# A nanobody meets the Hint domain protein of Shimia

The surface that our nanobody covered was a patch of leucines and aromatic side chains, spread over strands and a helix and bordered by largely acidic loops. It belonged to a Hedgehog/Intein (Hint) domain-containing protein from Shimia.

Here was the target: MDTSENWWKDTAPRRSAISPVYSGPGFGLFADTPIATPDGWIAAGELERGDEVLTFDAGFQPLSAVVREDRIRSGTRWPENLRPVRVPAGALENREDVMMLPHQGILLEIEDVADPFGDPYAVIPAAALEILPGVERVSPLSMQDIVLPVFSEDHMVFAAGGMLTFCQSHWGTRAGLMPRFGMASNYNMLPVNAGKLLVEELLTEFEGEAIA

And here was the starting binder: QVQLVETGGGLVQAGGSLRLSCAASGRSISDYAIAWFRQAPGTEREFVALIRRNGRTEYADSVKGRFVISRDNDKNMAYLQMNSLKSEDTAIYYCGARRRRLLPTTNHEIGYDYWGQGTQVTVSS

Predicted structure:
């Protein structure tokens, strides 16, 4: 069933010189990504300023803004390094398929491979997941926006399938106006290659475990 | 699939102690993170404590220093020792479990796939 029809599957469109090219930063959530809220799972594209969202690190937190950046069309050409990452259900113990932009941060638990006094968590870009079996870089077939939920602080939100996605507070600068003198993240995301090494180590830790 | 049954609830006076047990069957709990949650009428399930496969624990601020979660993988049991009980600890207590830990162990019920039926704890003044 590896080749079953999927809305993410690349159909290899060939377009004229006017075909849109994705030119965004490579992070943010696809609008159809379900996000955990007090009212259940809500598509990211349906979120509004003031809505509460469940965060891993701070319970329910209100959105300060929701930034909508790109409208992804069928036939959009993707630079090689910006092609979305499709994570099929089970590839990272996620409960359902999820698609992410390659620079979108996700939170992993590394306690089984970290030293006893180290941080039990790491933030990696979604591109680092491509070494997992079944994970592919794809060109989306359907049209949808890229959505940036913005909080007053950095937070990890629960996305579809149990993925924890990094929502950076300074995404709000993309709303057009902010007086600022430098931006600092409260989290340090690993470079892609370091993220891949970490994922390899985690796979070795869990090698041979059966799925219940 | 793992099945969970909570026991040890009951009526206790404020300042007293109680030990809850979570008995697992069908699978060894050695592959699972185990958590206790509680629910008072009209509220959502509230995180109480969790214990990871490697034994590392986390506690809600409201119970830190009073409650101790533990596991005995050989007996396929997890426990919640509750000391210095207060009236606000009155709730139904649930044991939850999640297998595989590539994704983070969480202090929210959304992160757990398997649940017991719950056991009532009532703290009287």
């Amino acid at each position: 069933m590896d080749t079953s029809e999927n809305w993410w599957k690349d159909t290899a469109p060939r377009r004229s010189a006017i075909s849109p090219v994705y030119s965004g930063p490579g992070f943010g959530l696809f609008a159809d990504t379900p996000i955990a809220t007090p009212d259940g799972w809500i598509a990211a594209g349906e979120l509004e300023r003031g809505d509460e969202v469940l965060t891993f690190d701070a319970g329910f937190q209100p959105l300060s803004a929701v930034v909508r950046e790109d409208r992804i069309r069928s036939g959009t050409r993707w630079p090689e390094n910006l092609r979305p990452v499709r994570v099929p259900a089970g590839a990272l113990e996620n409960r359902e398929d999820v698609m992410m932009l390659p620079h979108q941060g996700i939170l992993l638990e590394i306690e089984d491979v970290a030293d006893p006094f180290g941080d039990p968590y790491a933030v990696i870009p979604a591109a680092a997941l491509e070494i997992l079996p079944g994970v592919e870089r794809v060109s989306p077939l359907s049209m949808q926006d890229i959505v940036l939920p913005v909080f007053s602080e950095d937070h990890m939100v629960f996305a579809a399938g149990g993925m924890l996605t990094f929502c950076q507070s300074h995404w709000g600068t993309r709303a057009g106006l902010m007086p600022r003198f430098g931006m600092a993240s409260n989290y340090n995301m690993l470079p892609v290659n370091a993220g891949k090494l970490l994922v390899e180590e985690l796979l070795t830790e869990f090698e041979g475990e059966a799925i219940a | 699939q793992v099945q969970l049954v909570e026991t040890g609830g009951g009526l206790v006076q404020a300042g007293g102690s109680l030990r809850l047990s979570c008995a697992a069957s069908g699978r060894s709990i050695s592959d699972y993170a185990i958590a206790w949650f509680r629910q008072a009428p009209g509220t959502e399930r509230e995180f109480v404590a969790l214990i990871r496969r490697n034994g590392r624990t986390e506690y809600a601020d409201s119970v830190k220093g009073r409650f101790v979660i533990s596991r005995d993988n050989d007996k396929n049991m997890a426990y919640l020792q509750m000391n210095s009980l207060k009236s606000e600890d009155t709730a139904i207590y649930y044991c939850g479990a999640r297998r595989r830990r590539l994704l983070p162990t969480t202090n929210h019920e959304i992160g757990y796939d398997y649940w017991g039926q719950g056991t009532q704890v009532t703290v009287s003044s």

Every structure and binding outcome here was predicted by computer, not measured. Numbering ran sequentially along each chain, with no antibody scheme.

At the outset, the binder's CDR3 lay across the hydrophobic patch, while CDR2 faced target E109 and E111. Each candidate was built from, and compared with, the best design so far, which I will call the baseline.

## 1. Y32I and D113P

We began with Y32I in CDR1 and D113P in CDR3. Y32 had no lasting contact with the target, while D113 formed a salt bridge with target R95.

For this variant, the predicted strength of binding shrank, and no reliable pose emerged. Proline cannot make that bridge and also constrains the backbone, though the change at 32 may have contributed.

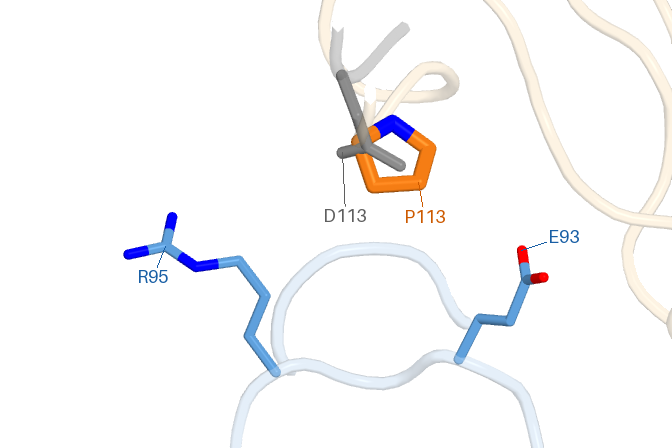
D113P beside target E93 and R95, with the old side chain gray, the new one orange and target residues blue. Throughout, dashed lines are the polar contacts of just the one model drawn; only those that persist from model to model count as bonds in the text.

## 2. R52V and R100W

In CDR2, R52 formed salt bridges with target E109 and E111 and a hydrogen bond to target Y121. In CDR3, R100 only grazed target E93 and E209.

R52V with R100W on the target: probable impairment, and a large one. The binder could not be placed with confidence. I suspect the loss of R52's charge, but the bulky tryptophan could also have hurt.

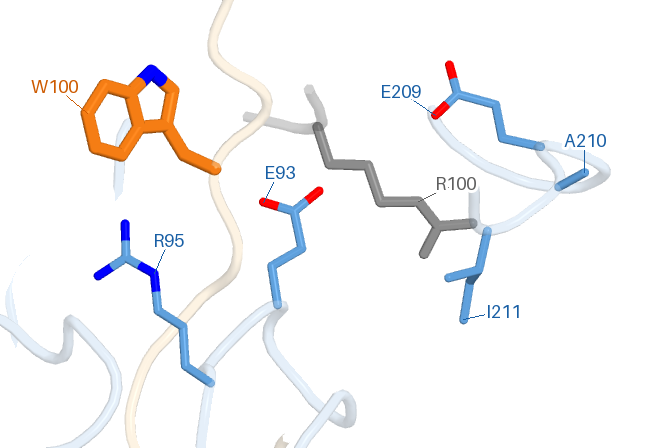
R100W, laid onto the earlier design's pose, near target E93, R95 and E209.

## 3. Y32W and R52Y

This candidate enlarged binder Y32, which had no regular partner, and put tyrosine in place of R52, the partner of target E109 and E111.

The prediction classed the mutant as affinity-reducing, and its pose was uncertain. Tyrosine can donate a hydrogen bond, but without a positive charge it was probably a poor match for the glutamates.

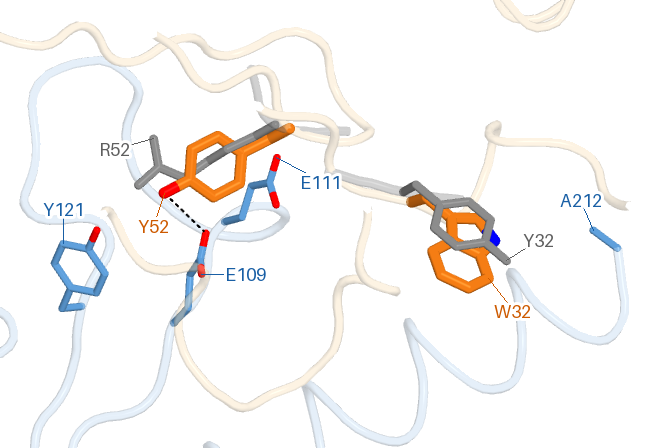
R52Y and Y32W with target E109, E111, Y121 and A212.

## 4. S28T and R100G

S28T added a methyl group to a CDR1 residue with no consistent target contact. R100G removed the side chain that brushed target E93 and E209.

The computed strength of binding grew, and both changes entered the baseline. T28 still had no steady partner, but the G100 backbone hydrogen-bonded to target E93. Binder R53 gained a salt bridge to target E111 as binder N54 lost its hydrogen bond there, and binder D113 settled against target R95. Glycine's flexibility may have let the loop sit better, although neither change was tested alone.

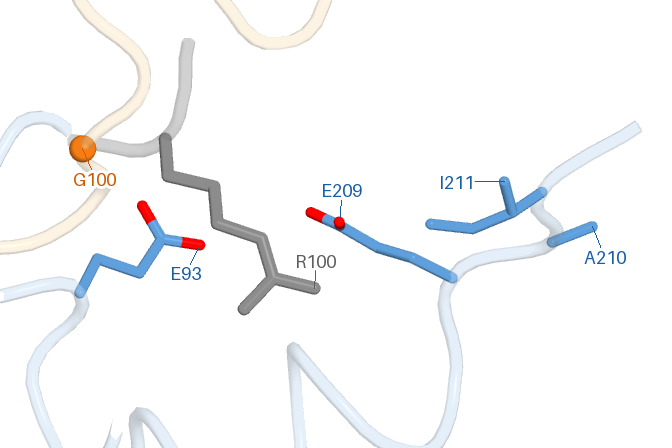
R100G with target E93, E209, A210 and I211.

## 5. R52Y and R101T

In this baseline, binder R52 paired with target E109. R101, in CDR3, rested against target E93 and F206 and made a backbone hydrogen bond to E93.

The pair's predicted effect on binding was a severe impairment. Y52 merely leaned on target E109, and T101 kept only the packing against E93. Binder R56 picked up a salt bridge to E109, apparently too little to replace what the arginines had supplied.

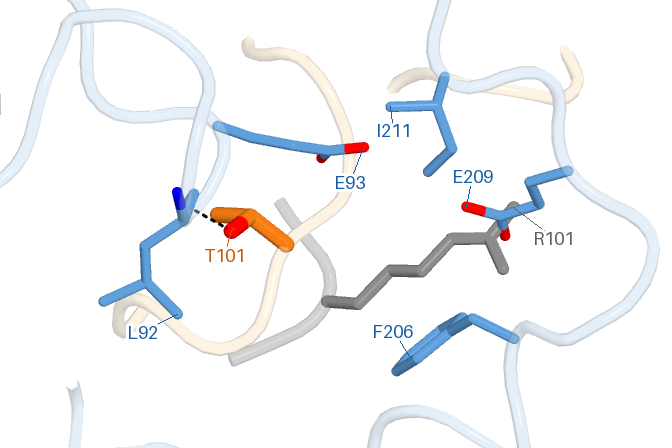
R101T with target L92, E93 and F206.

## 6. N54Y and P104F

Here both changes introduced aromatic rings. N54, in CDR2, lay against target E111, while P104, in CDR3, nestled among target F56, L107, L108, E109 and L164.

This mutant's computed classification was strongly affinity-reducing, with no trustworthy pose. A site that suited compact proline may have had no room for phenylalanine, though tyrosine's share remained unknown.

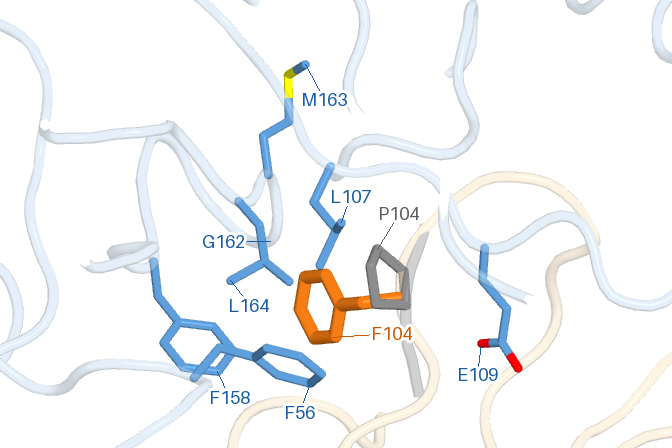
P104F among target F56, L107, E109, F158 and L164.

## 7. R56Y and D113F

R56, in CDR2, just reached target P120. Binder D113 lay against target R95 and formed a salt bridge with it.

For the R56Y and D113F variant, the expected strength of binding shrank sharply. There was no dependable pose to inspect, but as with D113P, removing the charge opposite R95 was a plausible cost.

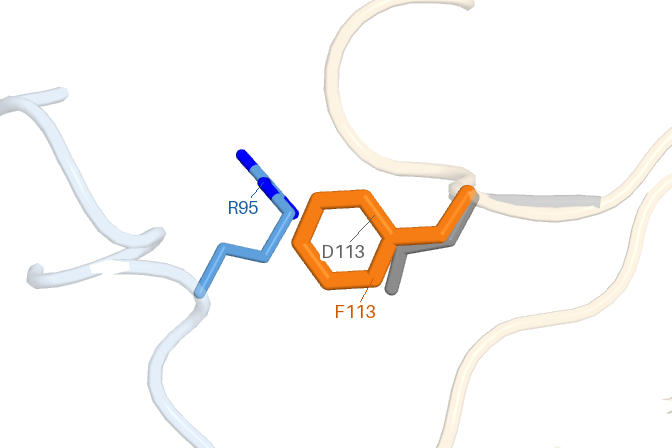
D113F, laid onto the earlier design's pose, beside target R95.

## 8. G100D and L102R

Both changes put charge into CDR3. G100 hydrogen-bonded to target E93, while L102 packed against target L92 and L202 and bonded backbone to backbone with target E109.

G100D with L102R on the target: probable impairment, by a wide margin. D100 had no stable contact. R102 kept the backbone bond, touched target E111, L202 and F206, and even formed a salt bridge with target E205, but it left L92. Binder R53 also lost its bridge to E111. The new contacts perhaps could not repay the loss of leucine's fit and glycine's freedom.

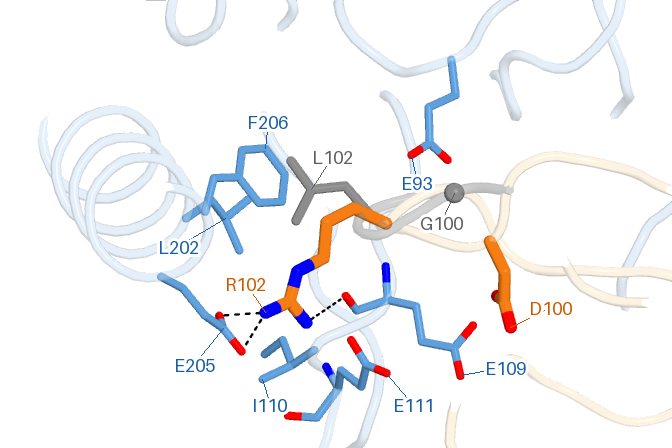
L102R and G100D with target E93, E109, L202, E205 and F206.

## 9. R101Y and T106N

Binder R101 touched target E93 and F206, with a backbone hydrogen bond to the glutamate. Farther along CDR3, T106 sat against target F56 and F158.

The modelled verdict on this mutant was affinity-reducing. Both new residues kept those packing partners, but the hydrogen bond disappeared. That loss may have mattered, as may placing a more polar amide against aromatic rings.

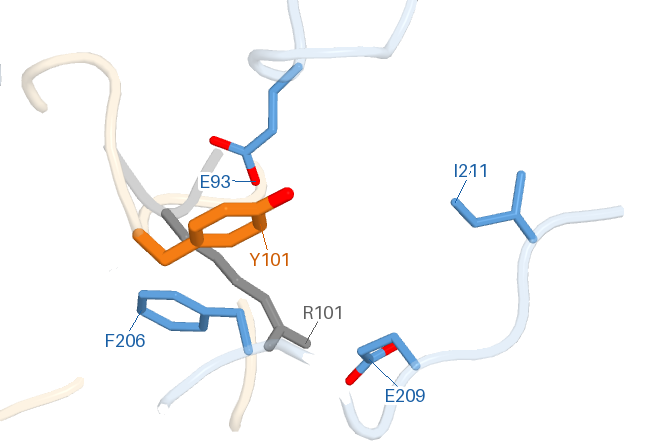
R101Y with target E93, F206, E209 and I211.

## 10. R101L and P104S

Leucine replaced binder R101 beside target E93 and F206. Serine replaced binder P104, whose neighbours included target L107, L108 and L164.

Predicted binding strength fell steeply, and the pose was unresolved. Serine offered neither proline's nonpolar ring nor its rigidity, a likely cost that could not be separated from losing the arginine.

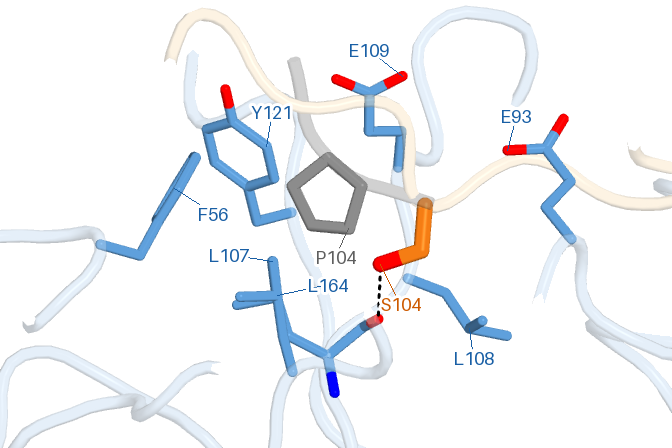
P104S among target F56, L107, L108, Y121 and L164.

## 11. R101S and P104T

The same binder positions now both received small hydroxyl side chains, replacing the arginine at target E93 and F206 and the proline in the hydrophobic patch.

The forecast for binding was a major impairment. S101 retained only packing against E93. T104 touched target L107, E109, Y121 and L164, but no longer F56 or L108. Binder L102 and L103 gained contacts with target L132 and M163, respectively, which seemingly failed to compensate.

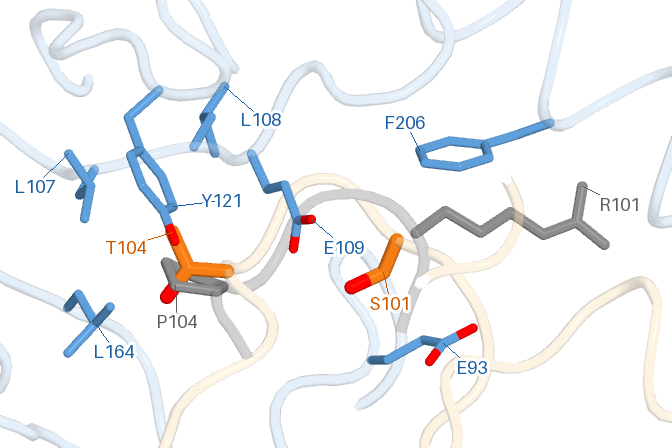
P104T and R101S with target E93, L107, Y121, L164 and F206.

## 12. R52I and R56Y

Back in CDR2, this candidate replaced R52, which paired with target E109, and R56, which skimmed target P120.

The mutant was predicted to be heavily affinity-reducing, and it found no convincing placement. Stripping positive charge from a loop facing acidic residues was the likeliest explanation, in line with the other changes at 52.

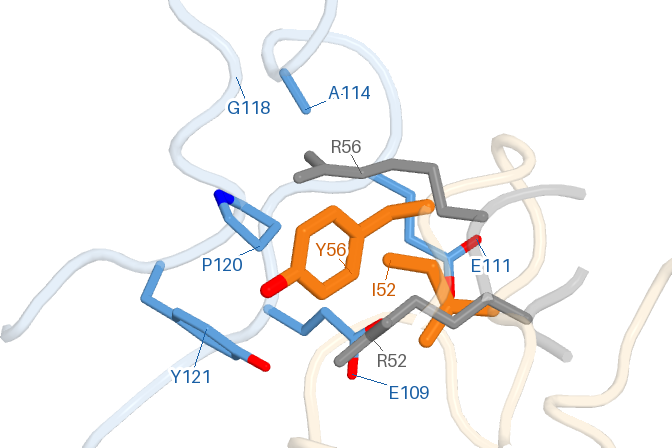
R52I and R56Y with target E109, E111, P120 and Y121.

## 13. R101Y and L103G

Tyrosine again replaced binder R101, the neighbour of target E93 and F206. L103G removed a CDR3 side chain that rested on target L92.

For this variant, the modelled strength of binding declined. Y101 held only F206, G103 scarcely reached target L92 and E109, and binder R99 lost a salt bridge to E93. A looser hold on the target's L92 and E93 loop probably explained the result.

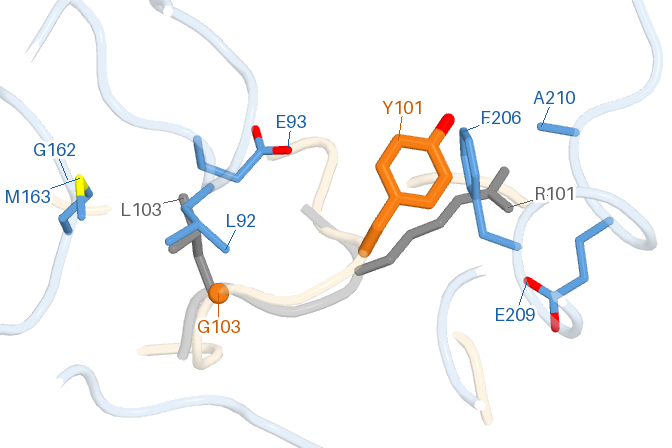
R101Y and L103G with target L92, E93, M163 and F206.

## 14. R53N and P104L

In CDR2, R53 lay against target E111 and formed a salt bridge with it. Binder P104 sat amid the target's leucines, next to target F56 and E109.

R53N with P104L on the target: probable impairment, a substantial one, with no credible pose. Leucine is hydrophobic, so position 104 may have needed proline's particular shape, but the lost charge at 53 clouded that reading.

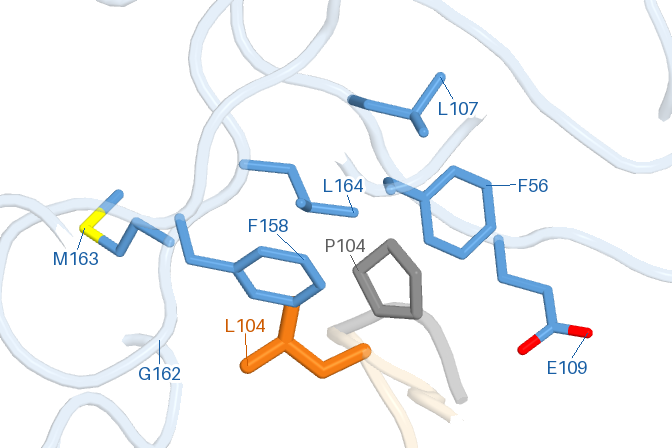
P104L among target F56, L107, F158 and L164.

## 15. N54S and G111S

Binder N54 packed against target E111. The binder's own G111, in CDR3, had no persistent contact. Both became serine.

The predicted classification was affinity-enhancing, and this candidate became the baseline. S54 kept the packing and hydrogen-bonded to target E111 through backbone and side chain, while S111 lightly touched target F158. Binder R53 switched its salt bridge to target D112, and binder D31 no longer sat near the like-charged target E209. Binder L103 reached target G162, although P104 left target F56. The short serine at 54 plausibly fitted the acidic loop better, but S111 may have helped too.

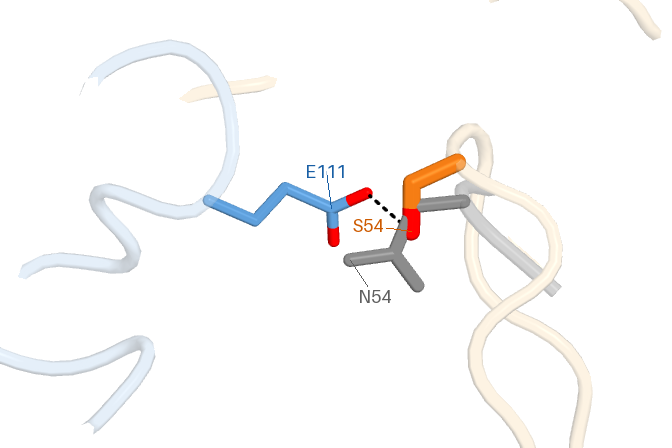
N54S beside target E111.

## What this target asked of a binder

That last candidate was the best overall, carrying S28T, N54S, R100G and G111S. It was predicted to bind far better than the start, with moderate confidence in its interface.

Its sequence was: QVQLVETGGGLVQAGGSLRLSCAASGRTISDYAIAWFRQAPGTEREFVALIRRSGRTEYADSVKGRFVISRDNDKNMAYLQMNSLKSEDTAIYYCGARRGRLLPTTNHEISYDYWGQGTQVTVSS

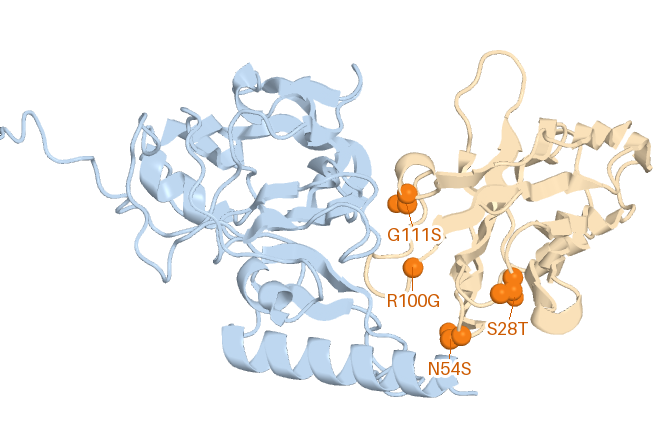
The final complex, with the target pale blue, the binder pale orange and side chains that differ from the start as orange spheres.

So what should you take away? Changes always came in pairs, so lessons about single positions remained inferences. In CDR3, the predictions favored nonpolar side chains at 102 and 103 against target L92, and compact proline at 104 among target L107, L108, Y121 and L164. Binder T105 hydrogen-bonded to target E109, while binder T106, H108 and I110 gathered around target F158. Glycine at 100, arginine at 101 and an aspartate at 113, opposite target R95, completed the favored loop.

In CDR2, they favored arginines at 52 and 53 facing target E109, E111 and D112, with a small hydrogen-bonding residue at 54. They went against candidates that removed those charges, replaced binder R101, P104 or D113, cut away the side chain at 103, or brought charge into 100 and 102 together.